# Mutating a minibinder against a Sphingobacterium GNAT family acetyltransferase

Target sequence: MNTLNITYAEISEAELISEIGKKSYWETYPSILTAEQIDFMLNKNYTMEAIKTLMGSGQDFYVLYEDSVAMGFVAVQVKEQTILRIEKLYLLSAAKGKGYGKRLLDFAAQLGKSRDLLKLELNVNRSNPAYHFYLKQGFLVTETVDIPYYDYVLDDYVMQKALQH

Starting minibinder: MSELHRIYLAMTNAEKKALYRRANPKIQAVARKIAETTDEAEKARLEREYEALIDEMLEYLGGQDYYFVHP

Here is the predicted structure of the unmutated complex.
């Protein structure tokens, strides 16, 4: 029997989040992105300093612990006073098959509801199979986008899930 | 392990991308039909088709637990 806790991450935990993000990225993205793009994205957005900057600019991080072992995290930020945007959701491979992705999404949904927000929103690369997981969780594609990002294009779905009824 | 998941694990990355490129538009088309349909019996039929398409893809993937990242 495993004890799960999802807890708010303080700025002192930015290194932990950076380490989880880098490891999960390398476990996930080689089938989707080139190694060059992965290296660029990690050095740009997933260093400890990049995470601290996001924390200071209104992005809230929550870590999922299984028996005190960090297994993944979700990062959220309010957009346009109506949307709770999921900026990051990462699980380590050791967390696979345990329903922890759903647990983190349900946690984000409860945050959004408790803040009287109307929708969850996220981007997912069109070649990322997590798209099907989000569909199963009740997300719908609201937009298909190509986002110029430095020398790359982020070819994404924008997906939303309603929080109120 | 399901047969679909065994097939998926044997695919190259290019074959996996081709699988998604065939499947994703079909799912999106059914979602659009659901949004446009007012007849409840037809909507229920479309919703079953939608869920079946999603469940087939999840079977390829080995279940519902997928990892993702985006800035």
């Amino acid at each position: 029997m495993n004890t799960l806790n999802i807890t708010y991450a303080e700025i002192s935990e930015a290194e932990l989040i950076s380490e989880i993000g880098k490891k999960s990225y390398w476990e996930t993205y080689p089938s989707i992105l080139t190694a060059e793009q992965i290296d660029f994205m990690l050095n740009k957005n997933y260093t400890m300093e990049a995470i601290k900057t996001l924390m200071g600019s209104g992005q809230d991080f929550y870590v999922l612990y299984e028996d005190s072992v960090a297994m993944g995290f979700v990062a959220v930020q309010v957009k346009e006073q109506t949307i709770l945007r999921i900026e990051k959701l990462y699980l380590l491979s050791a967390a696979k098959g345990k329903g922890y992705g759903k647990r983190l999404l349900d946690f984000a949904a409860q945050l959004g509801k408790s803040r009287d927000l109307l929708k969850l929103e996220l981007n997912v690369n069109r070649s990322n199979p997590a798209y099907h997981f989000y569909l199963k969780q009740g997300f719908l594609v609201t937009e298909t986008v190509d986002i110029p990002y430095y020398d790359y294009v982020l070819d994404d779905y924008v997906m939303q899930k309603a929080l109120q009824h | 392990m399901s047969e679909l998941h065994r097939i998926y694990l044997a695919m190259t990355n290019a074959e996996k991308k081709a699988l998604y490129r065939r499947a994703n538009p079909k799912i999106q088309a059914v979602a659009r039909k659901i949004a446009e349909t007012t007849d409840e019996a037809e909507k229920a039929r479309l919703e079953r088709e939608y869920e079946a398409l999603i469940d087939e893809m999840l079977e390829y993937l080995g279940g519902q637990d997928y990892y993702f990242v985006h800035p």

All structures and binding effects here are computed predictions, and none has been tested experimentally.

## Round 1: Y50I/M57T

Problem: What does Y50I/M57T, in the binder's third helix, do to predicted binding?

Solution: The pair scores far below the starting design, which remains the incumbent. Binder M57 rests against target H132, while binder Y50 only grazes the target. Short, branched threonine may lack methionine's reach, but the mutant yields no reliable pose to check.

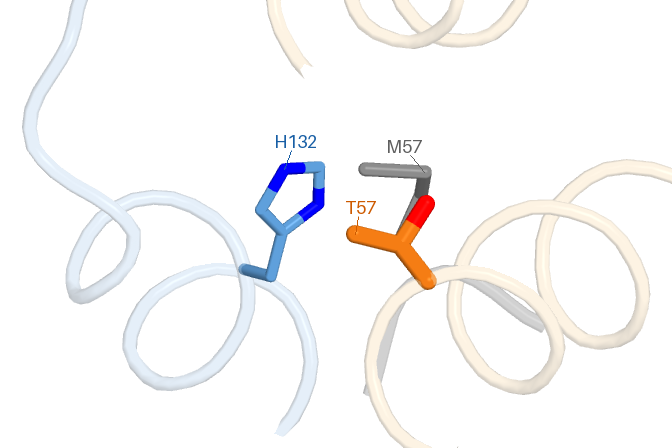
M57T beside target H132, with the old side chain gray, the new one orange and target residues blue. Only one of the repeated predictions is pictured each time, with dashes for its possible hydrogen bonds; only those that persist from model to model count as bonds in the text.

## Round 2: F68D/H70G

Problem: How does F68D/H70G fare in the binder's C-terminal loop?

Solution: The modelled interaction gets much stronger, making this the incumbent. Binder F68 hardly engages the target, whereas D68 forms a salt bridge with target K96 and hydrogen bonds to T28, the L91 backbone and, through its own backbone, N128. Binder G70 gives up histidine's packing on target N123 and L154 for backbone hydrogen bonds to target Y29 and Y90. A small acid and a flexible glycine plausibly seat the loop better, though their contributions cannot be separated.

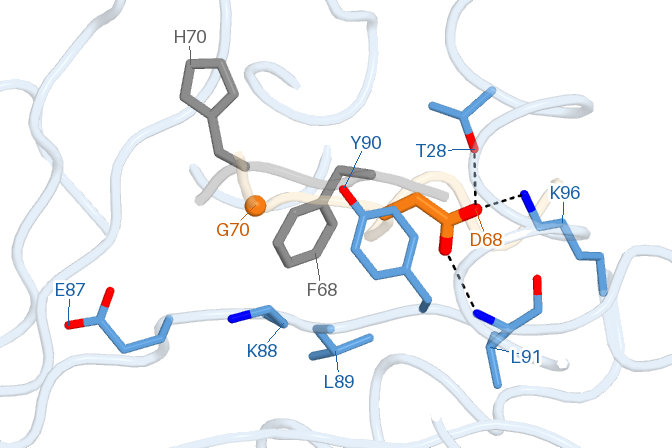
F68D/H70G near target T28, Y90, L91 and K96.

## Round 3: Y50R/V69I

Problem: What follows from Y50R in the third helix with V69I in the loop?

Solution: The pair is predicted to be harmless but no real help, so the incumbent stays. Binder position 50 remains peripheral. Binder I69 keeps valine's backbone hydrogen bonds and its packing on target V124 and Y134, adding side-chain contact with L89 and L122 without a net benefit.

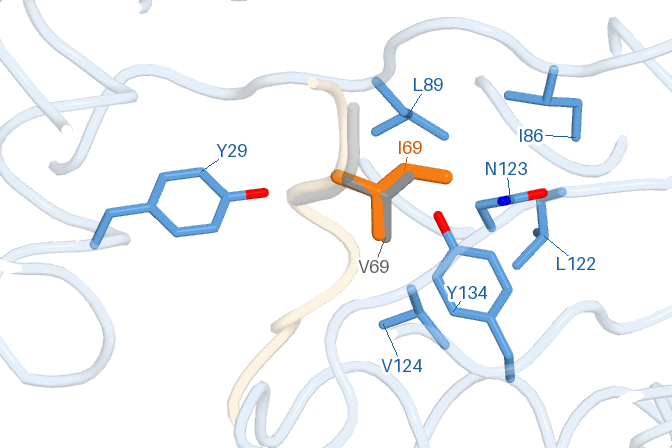
V69I among target L89, L122, V124 and Y134.

## Round 4: Y20F/D65Y

Problem: How does the model judge Y20F in the second helix with D65Y in the loop?

Solution: Binding is predicted to be severely impaired, and the incumbent stands. Binder F20 retains tyrosine's packing on target S127 and P129 and adds H132. Binder D65, however, hydrogen-bonds to the target backbone from G97 through Y100, while Y65 merely brushes K96. Several binder residues also leave target F133. The bulky ring at 65 is the likelier cause.

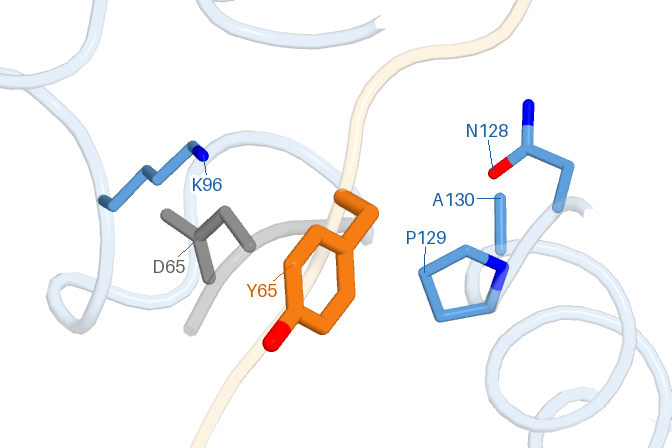
D65Y near target K96, N128, P129 and A130, with the old binder laid onto the new pose.

## Round 5: D55E/D68G

Problem: What happens with D55E in the third helix and D68G in the loop?

Solution: The mutant scores far below the incumbent and is dropped. Binder E55 preserves the salt bridge to target K136. Binder G68 loses aspartate's salt bridge and hydrogen bonds, and neighbouring Y67 loses its bonds to target Y134 and Q137. This suggests that the aspartate steadies the surrounding loop.

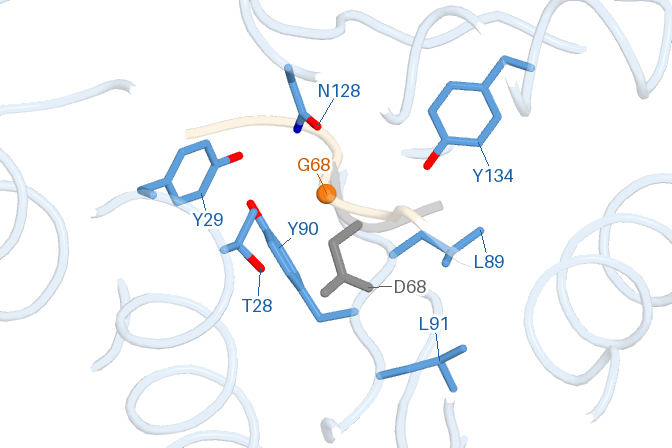
D68G near target T28, Y90, L91 and N128.

## Round 6: V69N/G70W

Problem: How does the loop respond to V69N/G70W?

Solution: By the model, this design is much less likely to bind, and it is discarded. The pose shifts: binder position 69 leaves target V124 and Y134 for G97, while W70 lies on target A130 and F133. Their backbone bonds to target L89, Y90 and Y29 disappear. Asparagine probably suits the hydrophobic site poorly, and tryptophan may not fit where glycine sits.

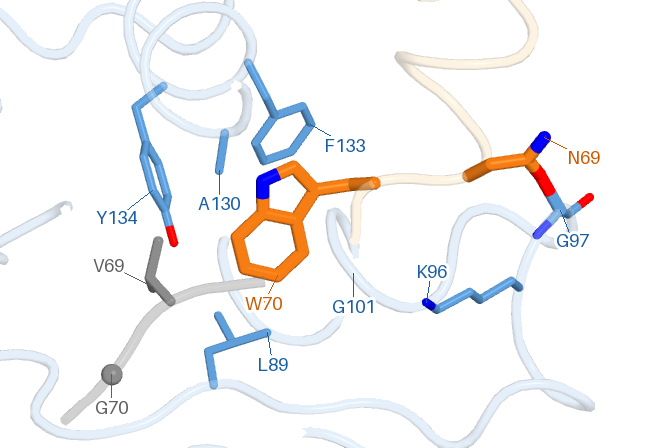
V69N/G70W near target G97, A130 and F133, with the old binder laid onto the new pose.

## Round 7: L61I/Y67Q

Problem: What is the effect of L61I in the third helix with Y67Q in the loop?

Solution: The modelled interaction gets weaker, leaving the incumbent in place. Binder I61 keeps target P129 and H132 but loses F133. Binder Y67 spans target G101, K102, F133, Y134 and Q137, whereas Q67 packs only on L89 and F133 and lacks the bonds to Y134 and Q137. Glutamine seemingly cannot replace the broad aromatic surface.

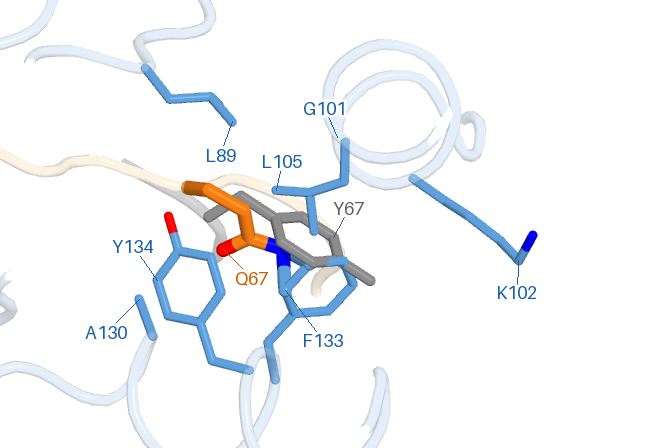
Y67Q among target L89, G101, K102, F133 and Y134.

## Round 8: Y67G/D68E

Problem: Where does the loop pair Y67G/D68E rank?

Solution: It scores far below the incumbent and is rejected. No dependable pose emerges. Glycine removes the binder ring that lies against target F133 and Y134, and glutamate, despite keeping the charge, may be too long for aspartate's bonding geometry. Either could be responsible.

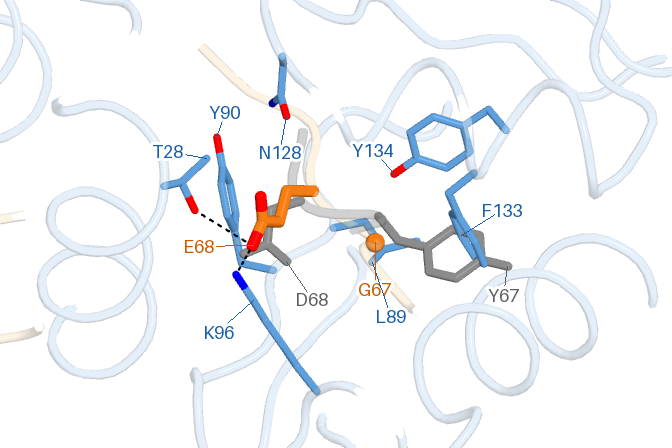
Y67G/D68E near target T28, K96, F133 and Y134.

## Round 9: Y20S/G70Q

Problem: What comes of Y20S in the second helix with G70Q in the loop?

Solution: The pair is predicted to be very harmful, so the incumbent holds. The model cannot place this binder with confidence. Serine may be too small to cover target S127 and P129, while glutamine may crowd the spot where the binder's backbone meets target Y29 and Y90.

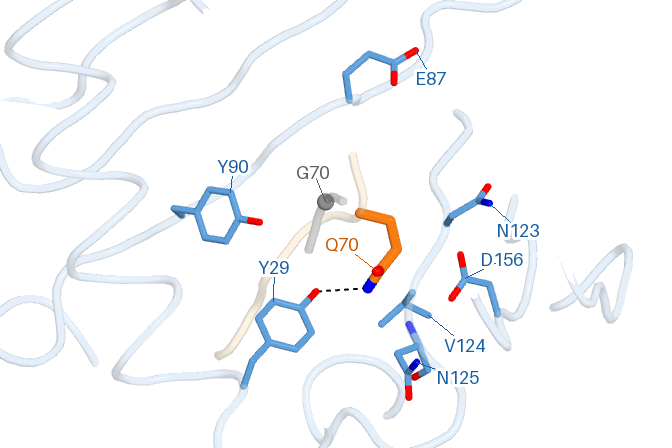
G70Q near target Y29, E87, Y90 and N123.

## Round 10: D65E/V69I

Problem: What does D65E/V69I do in the loop?

Solution: It is predicted to improve binding and becomes the incumbent. Binder E65 abandons aspartate's bonds to the target's G97–Y100 backbone and rests on F133, so those bonds appear dispensable. Binder I69 adds target L122, binder Y66 gains a hydrogen bond to target T28, and binder Y67 reaches target L105. Since V69I brings no net gain in round 3, the benefit may come from D65E or from the combination.

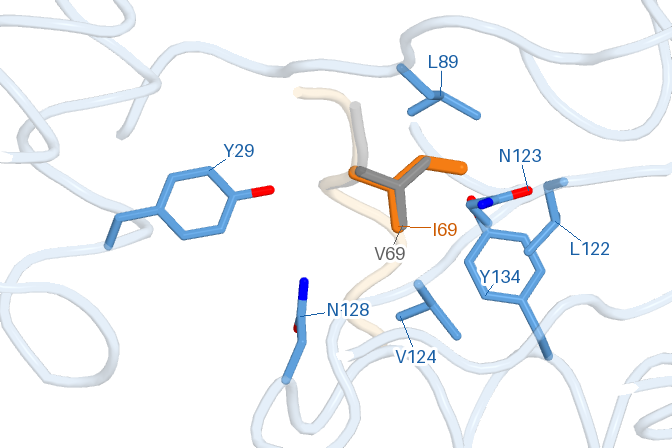
V69I beside target L89, L122, V124 and Y134.

## Round 11: Q64E/Y66R

Problem: How does Q64E/Y66R, also in the loop, compare?

Solution: It scores above the incumbent and replaces it. Binder E64 loses glutamine's contact with target G97. Binder R66 keeps target P129 and F133 but gives up K96, A130 and the hydrogen bond to T28. With contacts only lost, the interface offers no clear explanation for the gain.

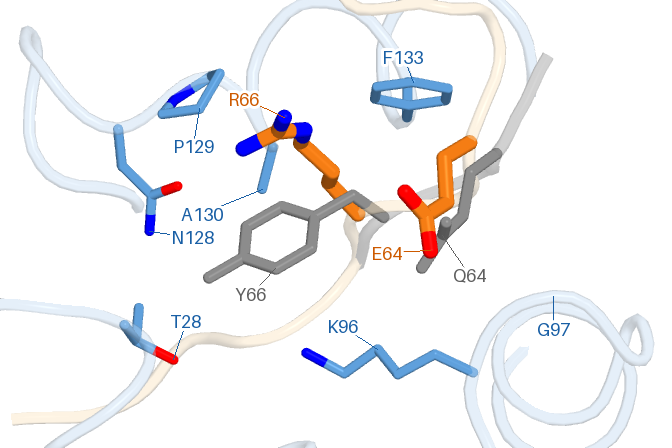
Q64E/Y66R near target K96, G97, P129 and F133.

## Round 12: I54V/R66I

Problem: What results from I54V in the third helix with R66I in the loop?

Solution: The mutant is less likely to bind, by the model, and is set aside. Binder V54 still packs on target L135 and K136, and binder I66 adds target A130 to P129 and F133. These contacts do not explain the decline.

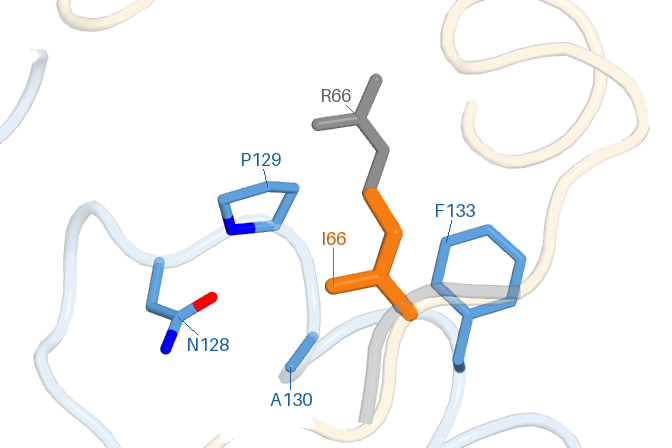
R66I beside target P129, A130 and F133.

## Round 13: N24R/P71L

Problem: How does N24R in the second helix fare with P71L at the C-terminus?

Solution: The pair is predicted to impair binding greatly, and the incumbent remains. There is no trustworthy pose. Binder N24 hydrogen-bonds to target H132 and Y157, an arrangement that long, charged arginine may disrupt. Leucine also removes the rigidity of binder P71, whose backbone bonds to target Y46.

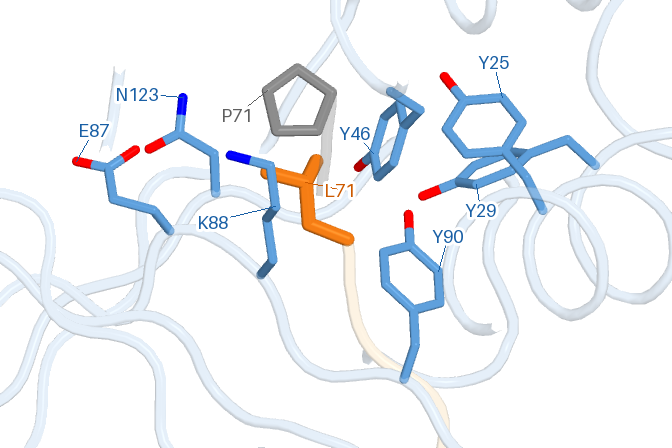
P71L near target Y25, Y29, Y46 and Y90, with the variant laid onto the earlier design's pose.

## Round 14: R66Y/D68G

Problem: What does the model make of R66Y/D68G in the loop?

Solution: The modelled interaction weakens, so neither mutation is kept. Binder Y66 trades target F133 for A130. Binder G68 retains its backbone bond to target N128 but loses the K96 salt bridge and the bonds to T28 and L91. Together with round 5, this points to the aspartate's value, although D68G is never tested alone.

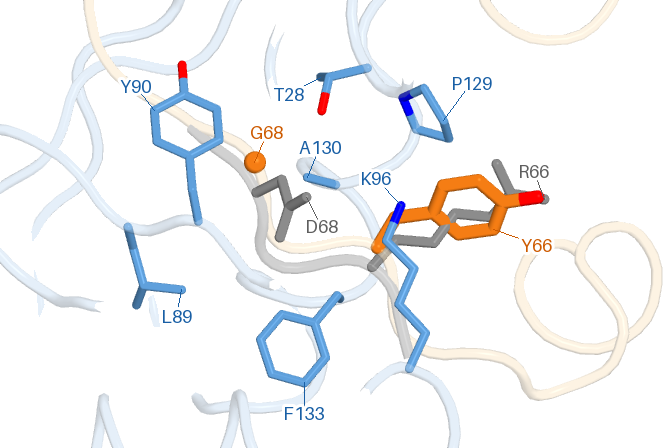
R66Y/D68G near target T28, K96, P129 and F133.

## Round 15: Q28E/L58V

Problem: What follows from Q28E in the second helix with L58V in the third?

Solution: The design scores below the incumbent, which carries on. Binder E28 keeps glutamine's hydrogen bond to target Y131 and gains packing on V141, but loses the bond to Y157. Binder L58 sits against target H132, F133 and K136, a surface that shorter valine scarcely reaches. Both losses may contribute.

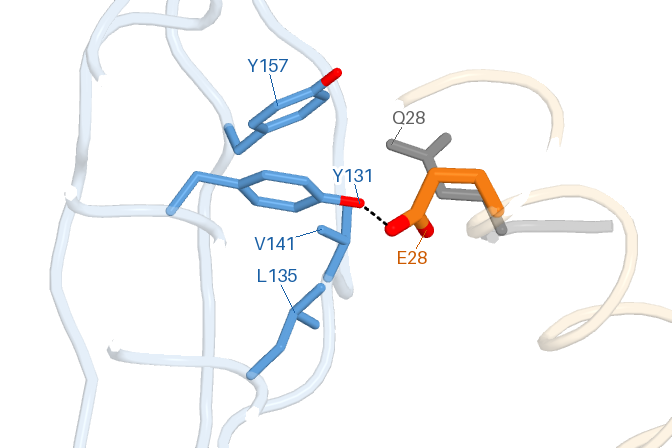
Q28E among target Y131, L135, V141 and Y157.

## Round 16: I54T/M57D

Problem: How does the third helix respond to I54T/M57D?

Solution: The pair is predicted to be highly harmful and is not adopted. No credible pose is found. Binder I54 packs on target L135 and K136, and binder M57 on target H132. Shorter, polar side chains probably serve this packing face poorly.

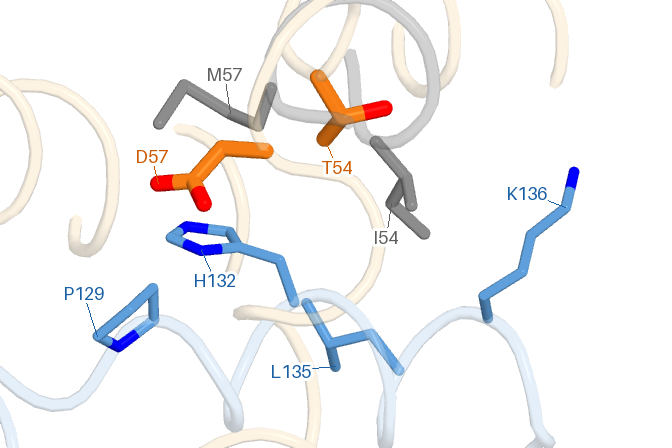
I54T/M57D near target H132, L135 and K136, with the variant laid onto the earlier design's pose.

## The resulting design

The best design comes from round 11 and carries Q64E/D65E/Y66R/F68D/V69I/H70G. It scores far above the start, with a confidently predicted interface.

Final sequence: MSELHRIYLAMTNAEKKALYRRANPKIQAVARKIAETTDEAEKARLEREYEALIDEMLEYLGGEERYDIGP

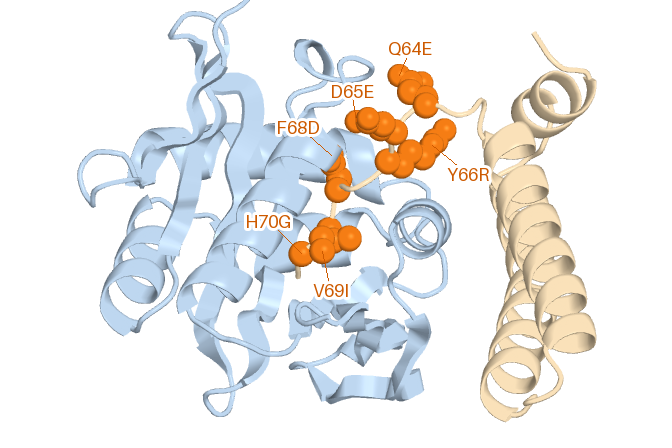
The final complex, with the target pale blue, the binder pale orange and side chains that differ from the start as orange spheres.

## What this target wants

The predictions favor a closely fitted C-terminal loop. Binder position 67 suits tyrosine against target F133, Y134 and Q137, and 68 suits aspartate near target T28 and K96. Position 69 takes isoleucine or valine against target V124 and Y134, while glycine at 70 lets the backbone meet target Y29 and Y90. Binder E64, E65 and R66 accompany predicted gains, for less certain reasons.

On the binder's helices, the models favor keeping hydrophobic I54, M57, L58 and L61 against the target's P129–K136 helix, with an acid at 55 facing target K136. They also favor a ring at binder position 20 and neutral amides at 24 and 28, which hydrogen-bond to target Y157.

Designs score lower when they shorten those hydrophobic side chains or make them polar, replace binder Y67 or D68, or add bulk at 70. Because every mutation is tested in a pair, these preferences remain inferences.